# Mutating a minibinder against carbon monoxide dehydrogenase

The target is bacterial carbon monoxide dehydrogenase.

Target sequence: MDFSHSITVDAPADRVWSLLIDPNSIAPAIPGFQALDVIDDDNFSVQIAQRIGPFRARFDLRMTLTEVVDLKLIRATGQGAEAGGGLLKVPSAVVEMASLGDGKTELSFNIEFTLLGKLGAMGYPLVKRKAGEMAQLFGENLRERLEQDGNS

Starting binder: MSDVELFPIMLSYINNGEFDKGEQIMLEMEPVEREILLEEHGPGAEEPFEEFMEDMEIIFDWQKEQAIERARANQ

Predicted complex (target, then binder):
Amino acid sequence: MDFSHSITVDAPADRVWSLLIDPNSIAPAIPGFQALDVIDDDNFSVQIAQRIGPFRARFDLRMTLTEVVDLKLIRATGQGAEAGGGLLKVPSAVVEMASLGDGKTELSFNIEFTLLGKLGAMGYPLVKRKAGEMAQLFGENLRERLEQDGNS
Amino acid sequence: MSDVELFPIMLSYINNGEFDKGEQIMLEMEPVEREILLEEHGPGAEEPFEEFMEDMEIIFDWQKEQAIERARANQ
């Protein structure tokens, strides 16, 4: 199953990139962020809490960076376990960045994922809807962080 | 068993991924009492009621589609 989303931020590409490549800076912008564990330069775990219908999901998502092209692209793989027995696999996650000029930057997300166990029973349509909501809130959180820095 | 007693059981089934059992209880409840209980004890206290109902409809539709696919695969 595929999920795609694009956002535009009012900040130059180098500022956006500096935020994206630093896990300590970017992880708190994730909706429902609880904790980050940096294992090494390419490996980290993120704990995320989300409400999906009546279901309160707490994920432990392990991510591995597979490619970083400076100011252009981040590629990763991952998997997640939810405390009630749901499983999420991410064979491909790609974030692409493009400068739009005039101090504006576009981010494009392309994520392939598989739902297993309890998450599979819940279904792809609901999970994709929640992923879209998270991506939109993530974009709002990014704008707040970048605009606050621009005002100080 | 009263609707007040059935409601937390319904939510437990749904939260455990037993959506067919949760739906069956929801359909057995009186419509007016079901609406009242969802307003008092459902996501209305934490999240909009209409968003919760939309999410449940998506889950129930998915479960129906999977049951149809399983039945066709067993032919």

All structures here are computed, and every verdict on binding rests on a predicted score for the interface rather than a measurement.

## Round 1: Phe19Ile, Glu51Leu, Ile59Ser

What happens when the binder takes Phe19Ile in helix 2, with Glu51Leu and Ile59Ser in helix 3? The starting design cannot be placed reliably on the target, so the old residues have no assignable contacts.

Computed binding goes down. The variant has no reliable placement either, leaving no contacts to explain the decline.

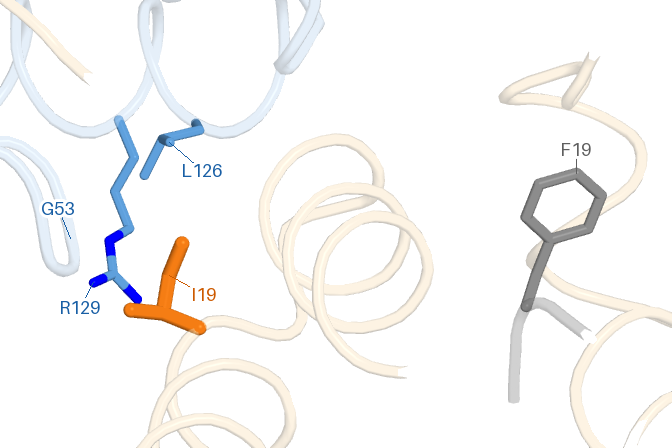
Phe19Ile near target Gly53, Leu126 and Arg129, with the old binder overlaid on the new pose (old side chain gray, new orange, target residues blue). Only one of the repeated predictions is pictured each time, with dashes for its possible hydrogen bonds; only those that persist from model to model count as bonds in the text.

## Round 2: Glu51Leu, Ile58Thr, Gln63Trp

How does the starting binder respond to Glu51Leu, Ile58Thr and Gln63Trp, three helix 3 positions without established partners?

This variant is inferior by the score. Its pose remains uncertain, so the cause is unclear, and the starting design stays as the parent sequence.

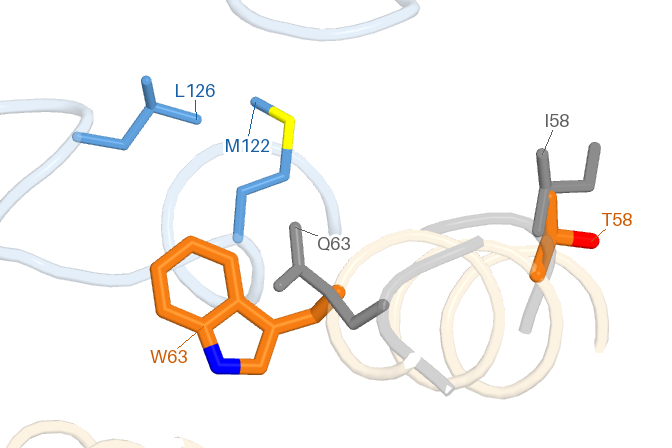
Ile58Thr and Gln63Trp near target Met122 and Leu126, with the old binder overlaid on the new pose.

## Round 3: Gly17Ser, Phe52Leu

What comes of pairing Gly17Ser, in a binder loop, with Phe52Leu in helix 3? Neither old residue has a defined contact.

Predicted affinity is higher, and both mutations enter the parent sequence. A credible pose appears, with Leu52 against target Pro54 and Ser17 making no consistent contact. Leucine suits proline's nonpolar ring, but serine could also help by restricting a flexible loop, so neither earns sole credit.

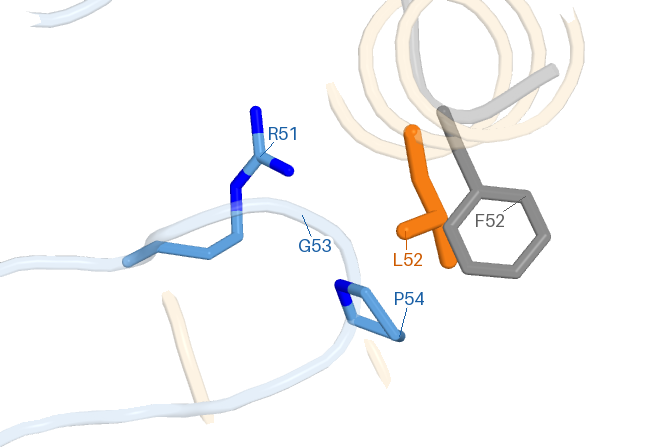
Phe52Leu beside target Arg51, Gly53 and Pro54.

## Round 4: Gln63Asn

What does shortening the binder's Gln63 to asparagine do? This helix 3 residue hydrogen-bonds to the backbone of target Ala121 and Met122.

The mutation is computed to be unfavorable and is not kept. The pose becomes uncertain. Asparagine retains the amide but is one carbon shorter, so it may reach that backbone less easily in this parent sequence.

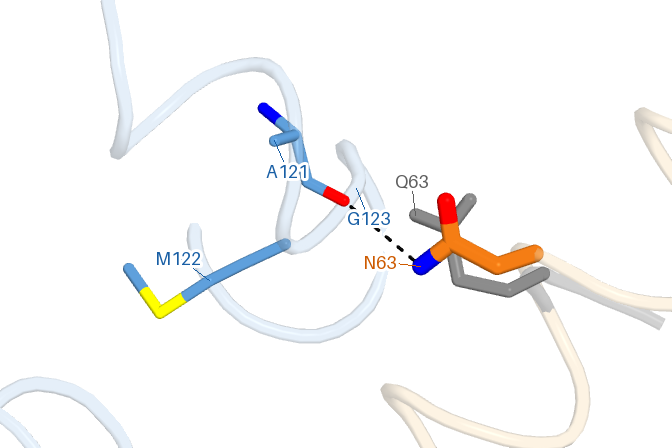
Gln63Asn beside target Ala121, Met122 and Gly123.

## Round 5: Asn15Glu, Ile59Trp, Trp62Thr

How do Asn15Glu, Ile59Trp and Trp62Thr act together? Asn15, in binder helix 1, grazes target Phe55 and Lys118. In helix 3, Ile59 rests on target Met122 and Leu126, and Trp62 on target Gly123 and Pro125.

Computed binding goes down sharply, and no dependable pose remains. Tryptophan may crowd position 59, while threonine offers little of the broad surface that Trp62 lays on the target helix.

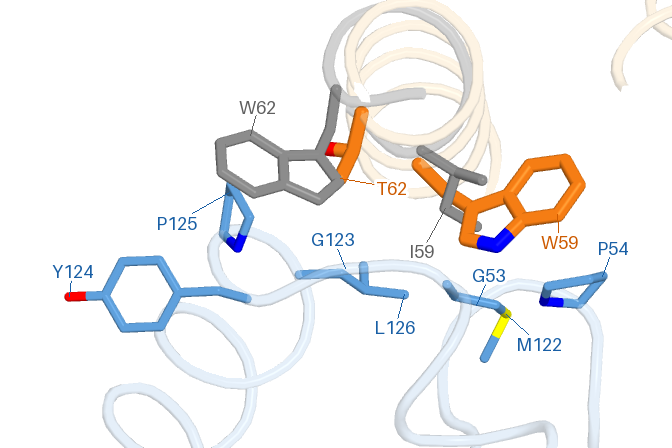
Ile59Trp and Trp62Thr overlaid on the earlier pose, near target Pro54, Met122, Pro125 and Leu126.

## Round 6: Asn15Asp, Asp55Glu, Ile59Gln

What about Asn15Asp, Asp55Glu and Ile59Gln? The binder's Asn15 and Ile59 sit as just described. Its Asp55, in helix 3, forms a salt bridge with target Arg51 and lies against target Gly53 and Leu126.

The trio is predicted to diminish binding greatly, and the binder again loses its defined placement. Glutamine puts a polar group on a greasy patch, and glutamate may be too long for aspartate's niche, though their effects cannot be separated.

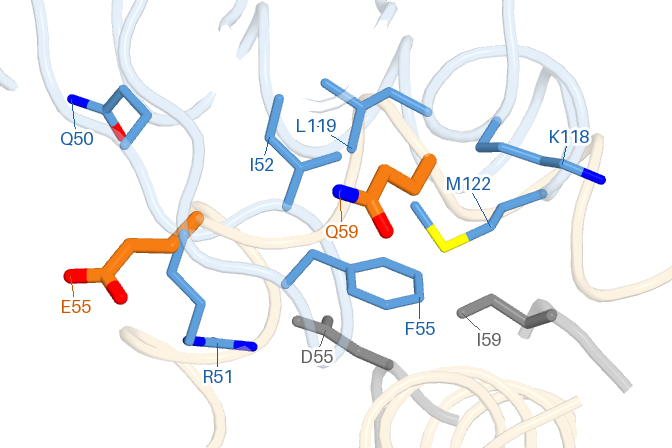
Asp55Glu and Ile59Gln overlaid on the earlier pose, near target Arg51, Phe55 and Met122.

## Round 7: Asp3Asn, Ile58Met, Gln63Asn

What follows from Asp3Asn, Ile58Met and Gln63Asn? Asp3, in binder helix 1, has no regular partner. In helix 3, Ile58 lies against target Pro125, Leu126 and Arg129, and Gln63 bonds to the backbone of target Ala121 and Met122.

Predicted affinity is much higher, and all three join the parent sequence. Asn3 brushes target Phe55, Met58 covers target Pro125 and Leu126, and Asn63 bonds to target Ala121's backbone. The pose shifts: binder Phe7 settles onto target Phe55, Ala121 and Met122, while binder Leu11 and Ile14 leave the target's Pro54–Phe55 patch.

This new aromatic packing may explain the gain. Gln63Asn alone is unfavorable in round 4, so either its companions outweigh it or the shifted pose accommodates it.

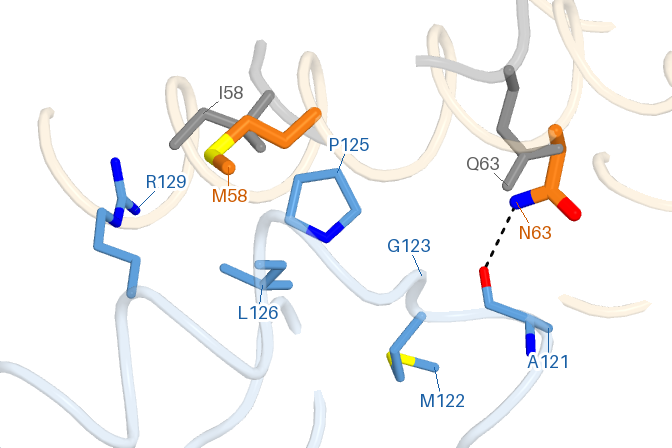
Ile58Met and Gln63Asn near target Ala121, Met122, Pro125 and Leu126.

## Round 8: Leu11Met, Ile36Leu, Glu40Asp

How do the conservative mutations Leu11Met, Ile36Leu and Glu40Asp fare? Leu11, in binder helix 1, now touches target Ala121. In helix 2, Ile36 skims target Arg56, and Glu40 forms a salt bridge with it.

The variant is far inferior by the score. Met11 lies on target Pro54 and Phe55, Leu36 makes no lasting contact, and the shorter Asp40 only grazes the arginine. The binder shifts and its Phe7 loses its packing, which probably adds to the cost of the missing salt bridge.

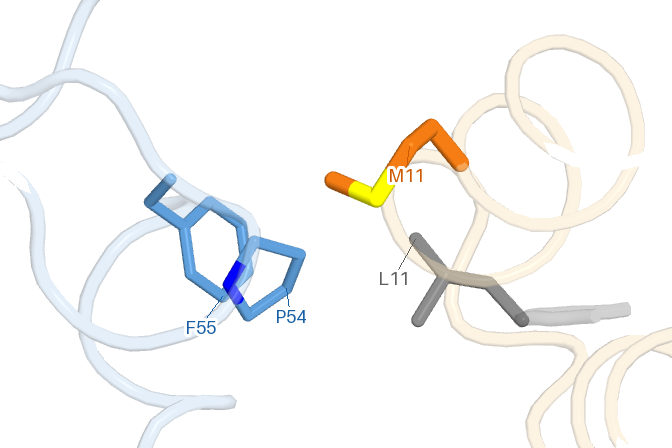
Leu11Met near target Pro54 and Phe55, with the old binder overlaid on the new pose.

## Round 9: His41Tyr

What does His41Tyr do at a position in binder helix 2 that has no consistent target contact?

Computed binding goes down steeply. Tyr41 hydrogen-bonds to the backbone of target Pro54 and leans on target Arg56, but the pose moves. Binder Leu11 and Ile14 return to the Pro54–Phe55 patch, and binder Phe7 leaves target Phe55, Ala121 and Met122. The new contacts appear to cost more valuable ones elsewhere.

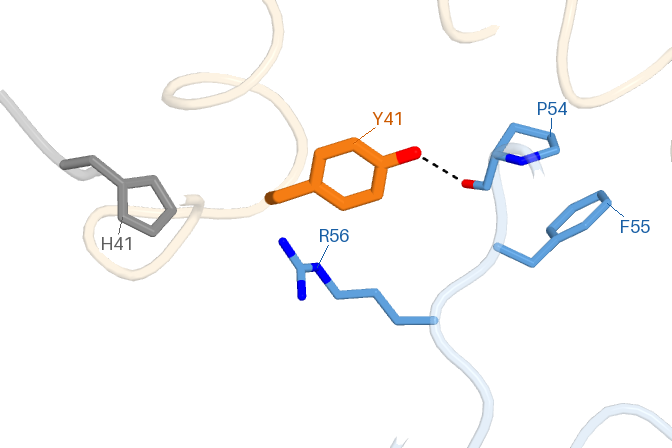
His41Tyr near target Pro54, Phe55 and Arg56, with the old binder overlaid on the new pose.

## Round 10: Leu52Phe, Met58Gln

What is the effect of Leu52Phe with Met58Gln in binder helix 3? Leu52 sits against target Gly53 and Pro54, and Met58 against target Pro125 and Leu126.

The pair is computed to be strongly unfavorable and gives no trustworthy pose. Glutamine's amide may suit its nonpolar neighbors poorly, but this round alone cannot separate the mutations.

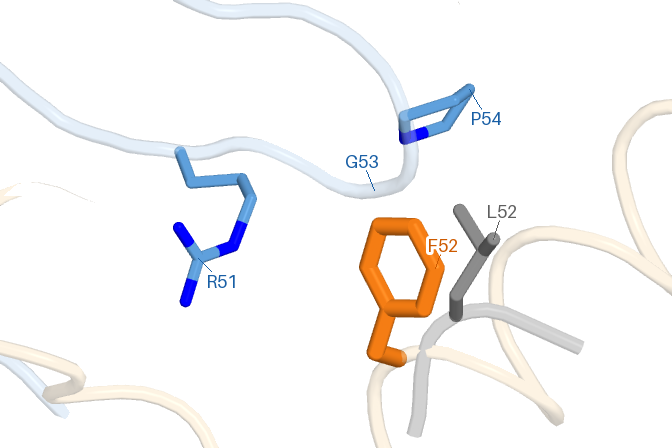
Leu52Phe beside target Arg51, Gly53 and Pro54.

## Round 11: Leu52Phe

What does Leu52Phe do by itself, where the binder's leucine meets target Gly53 and Pro54?

It is predicted to boost binding greatly and enters the parent sequence. Phe52 keeps the same partners, and its flat ring probably fits well against glycine and proline. Binder Val4 gains target Phe55, and binder Asp55 gains a hydrogen bond to target Gly53's backbone and a salt bridge with target Lys130. Some packing is lost, including that of binder Glu33 and Met56 on target Pro54.

This points to Met58Gln as the liability in round 10. It also restores the starting phenylalanine, so a residue's value may depend on the surrounding sequence.

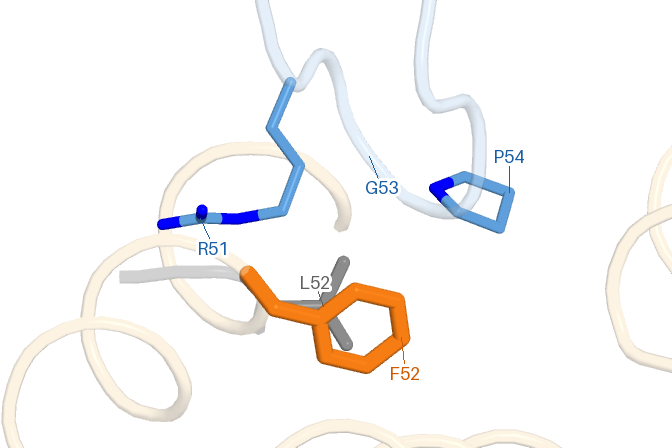
Leu52Phe with target Arg51, Gly53 and Pro54.

## Round 12: Glu30Phe, Met58Glu

How does the binder take Glu30Phe and Met58Glu? Glu30, in helix 2, has no stable target partner, while Met58 spans target Pro125, Leu126 and Arg129.

Predicted affinity is lower. Phe30 finds no partner either. Glu58 forms a salt bridge with target Arg129, but methionine's packing disappears, as do binder Glu54's bridge to that arginine and binder Asp55's contacts with target Gly53. The likely result is one ion pair traded for another at the expense of nonpolar contact.

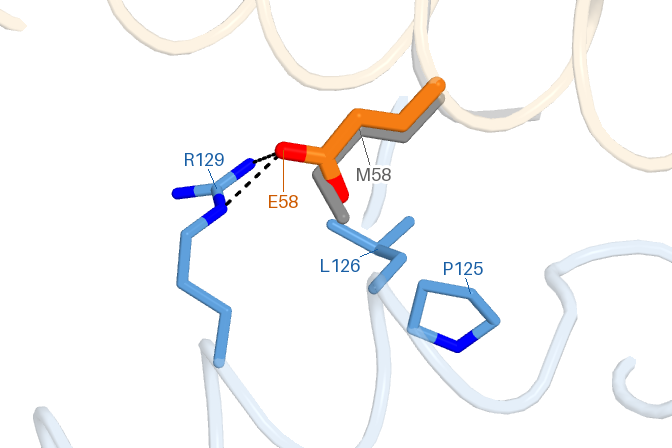
Met58Glu beside target Pro125, Leu126 and Arg129.

## Round 13: Leu11Ile, Ile36Asp, Asp55Tyr

What results from Leu11Ile, Ile36Asp and Asp55Tyr? The binder's Leu11 and Ile36 lightly touch target Ala121 and Arg56, respectively. Its Asp55 bonds to target Gly53's backbone, nestles against target Leu126, and pairs with target Arg129 and Lys130.

Computed binding goes down heavily, with no reliable pose. Asp55Tyr is the likeliest cause, though untested alone, because a bulky neutral ring cannot replace those salt bridges.

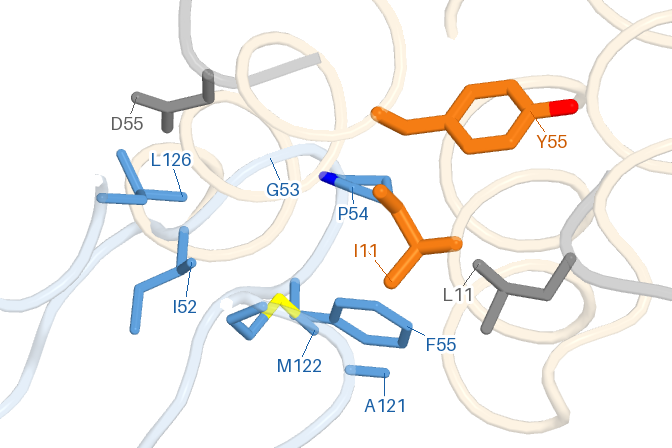
Asp55Tyr and Leu11Ile overlaid on the earlier pose, near target Gly53, Phe55, Ala121 and Leu126.

## Round 14: Val4Ile, Met29Leu, Ile36Gln

What changes with Val4Ile, Met29Leu and Ile36Gln? Val4, in binder helix 1, rests on target Phe55. In helix 2, Met29 meets target Pro54 and Ile36 skims target Arg56.

By the score, this set is far inferior. None of the new residues holds a contact, and the binder shifts, taking its Phe7 off target Pro54, Phe55 and Met122. Side-chain shape seems to matter here as well as greasiness.

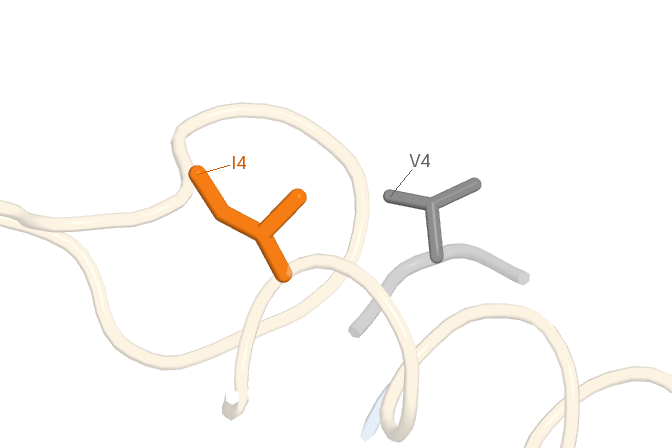
Val4Ile with the old binder overlaid on the new pose and no target residue close enough to draw.

## Round 15: Asn3Leu, Met10Leu, Met53Lys

What do Asn3Leu, Met10Leu and Met53Lys do? The binder's Asn3 just reaches target Pro54, while Met10 in helix 1 and Met53 in helix 3 have no persistent target contacts.

Predicted affinity is much lower, and the pose becomes uncertain. The old contacts do not explain this, although the methionines might support the binder's own fold.

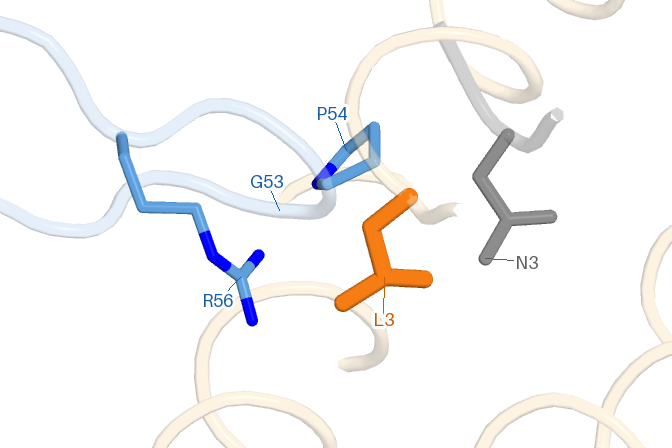
Asn3Leu overlaid on the earlier pose, near target Gly53, Pro54 and Arg56.

## Round 16: Phe7Tyr, Glu33Tyr, Pro48Met

How do Phe7Tyr, Glu33Tyr and Pro48Met compare with the parent sequence? Binder Phe7 contacts target Pro54, Phe55 and Met122. Glu33, in helix 2, pairs with target Arg56, and Pro48, in helix 3, grazes target Arg51.

They are predicted to diminish binding greatly. Tyr7 loses target Met122, and Met48 has no steady partner. Tyr33 hydrogen-bonds to target Arg51 and touches target Pro54, but gives up the salt bridge. Binder Glu51's bridge to target Arg51 also goes, so weaker charge pairing and altered packing may both contribute.

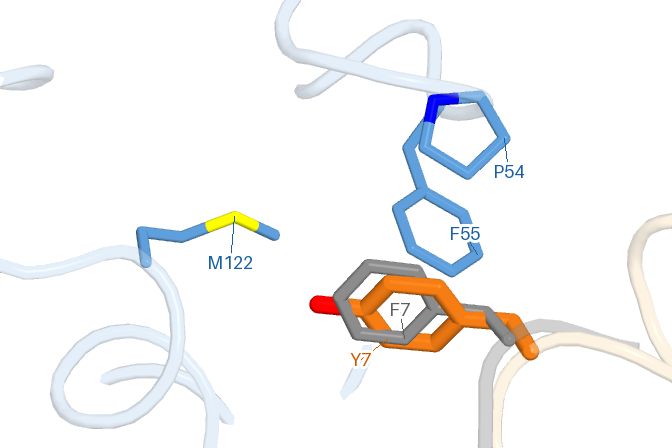
Phe7Tyr beside target Pro54, Phe55 and Met122.

## Round 17: Asn3Phe, Phe7Met, Phe52His

What happens with Asn3Phe, Phe7Met and Phe52His? The binder's Asn3 brushes target Pro54, which its Phe7 and Phe52 both press against.

The combination is computed to be highly unfavorable and yields no dependable pose. Flexible methionine and the more polar histidine are probably poor substitutes for the phenyl rings, though Phe3 could also interfere.

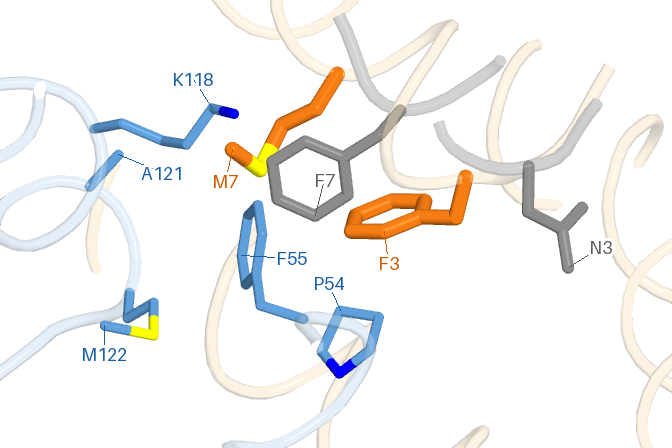
Phe7Met and Asn3Phe near target Pro54, Phe55, Ala121 and Met122.

## What the predictions favor

The best design comes from round 11 and is far superior to the start by the score. It carries Asp3Asn, Gly17Ser, Ile58Met and Gln63Asn, with position 52 back at phenylalanine.

Final binder: MSNVELFPIMLSYINNSEFDKGEQIMLEMEPVEREILLEEHGPGAEEPFEEFMEDMEMIFDWNKEQAIERARANQ

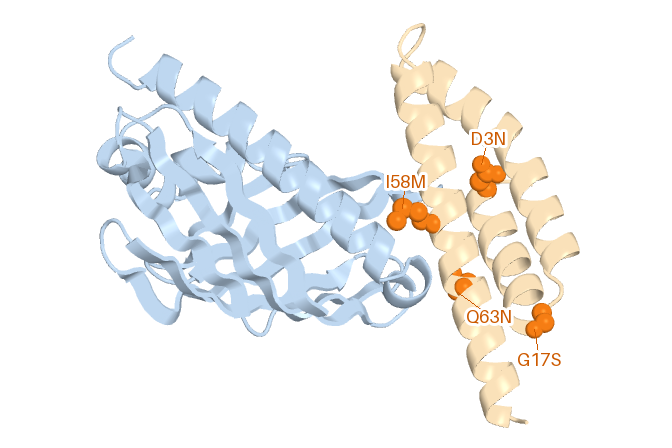
The final complex, with the target pale blue, the binder pale orange and side chains that differ from the start as orange spheres.

The predictions favor nonpolar cover for target Gly53, Pro54 and Phe55, supplied by the binder's aromatic Phe7 and Phe52 alongside Val4 and Met29. Along the target helix from Gly120 to Leu126, they favor hydrophobic Met58, Ile59 and Trp62 on the binder, with Trp62 and Asn63 also hydrogen-bonding to the target backbone.

The target's basic residues call for acidic partners. Binder Glu33 and Glu40 pair with target Arg56, binder Glu51 with target Arg51 and Lys130, and binder Glu54 with target Arg129. The binder's compact Asp55 reaches both target Arg129 and Lys130.

The predictions argue against polar residues at binder position 58, tyrosine at 41, and changes that dislodge Phe7 from target Phe55 and Met122. Replacing binder Asp55, Ile59 or Trp62, or shortening Glu40, also looks risky, although that evidence comes only from combined mutations.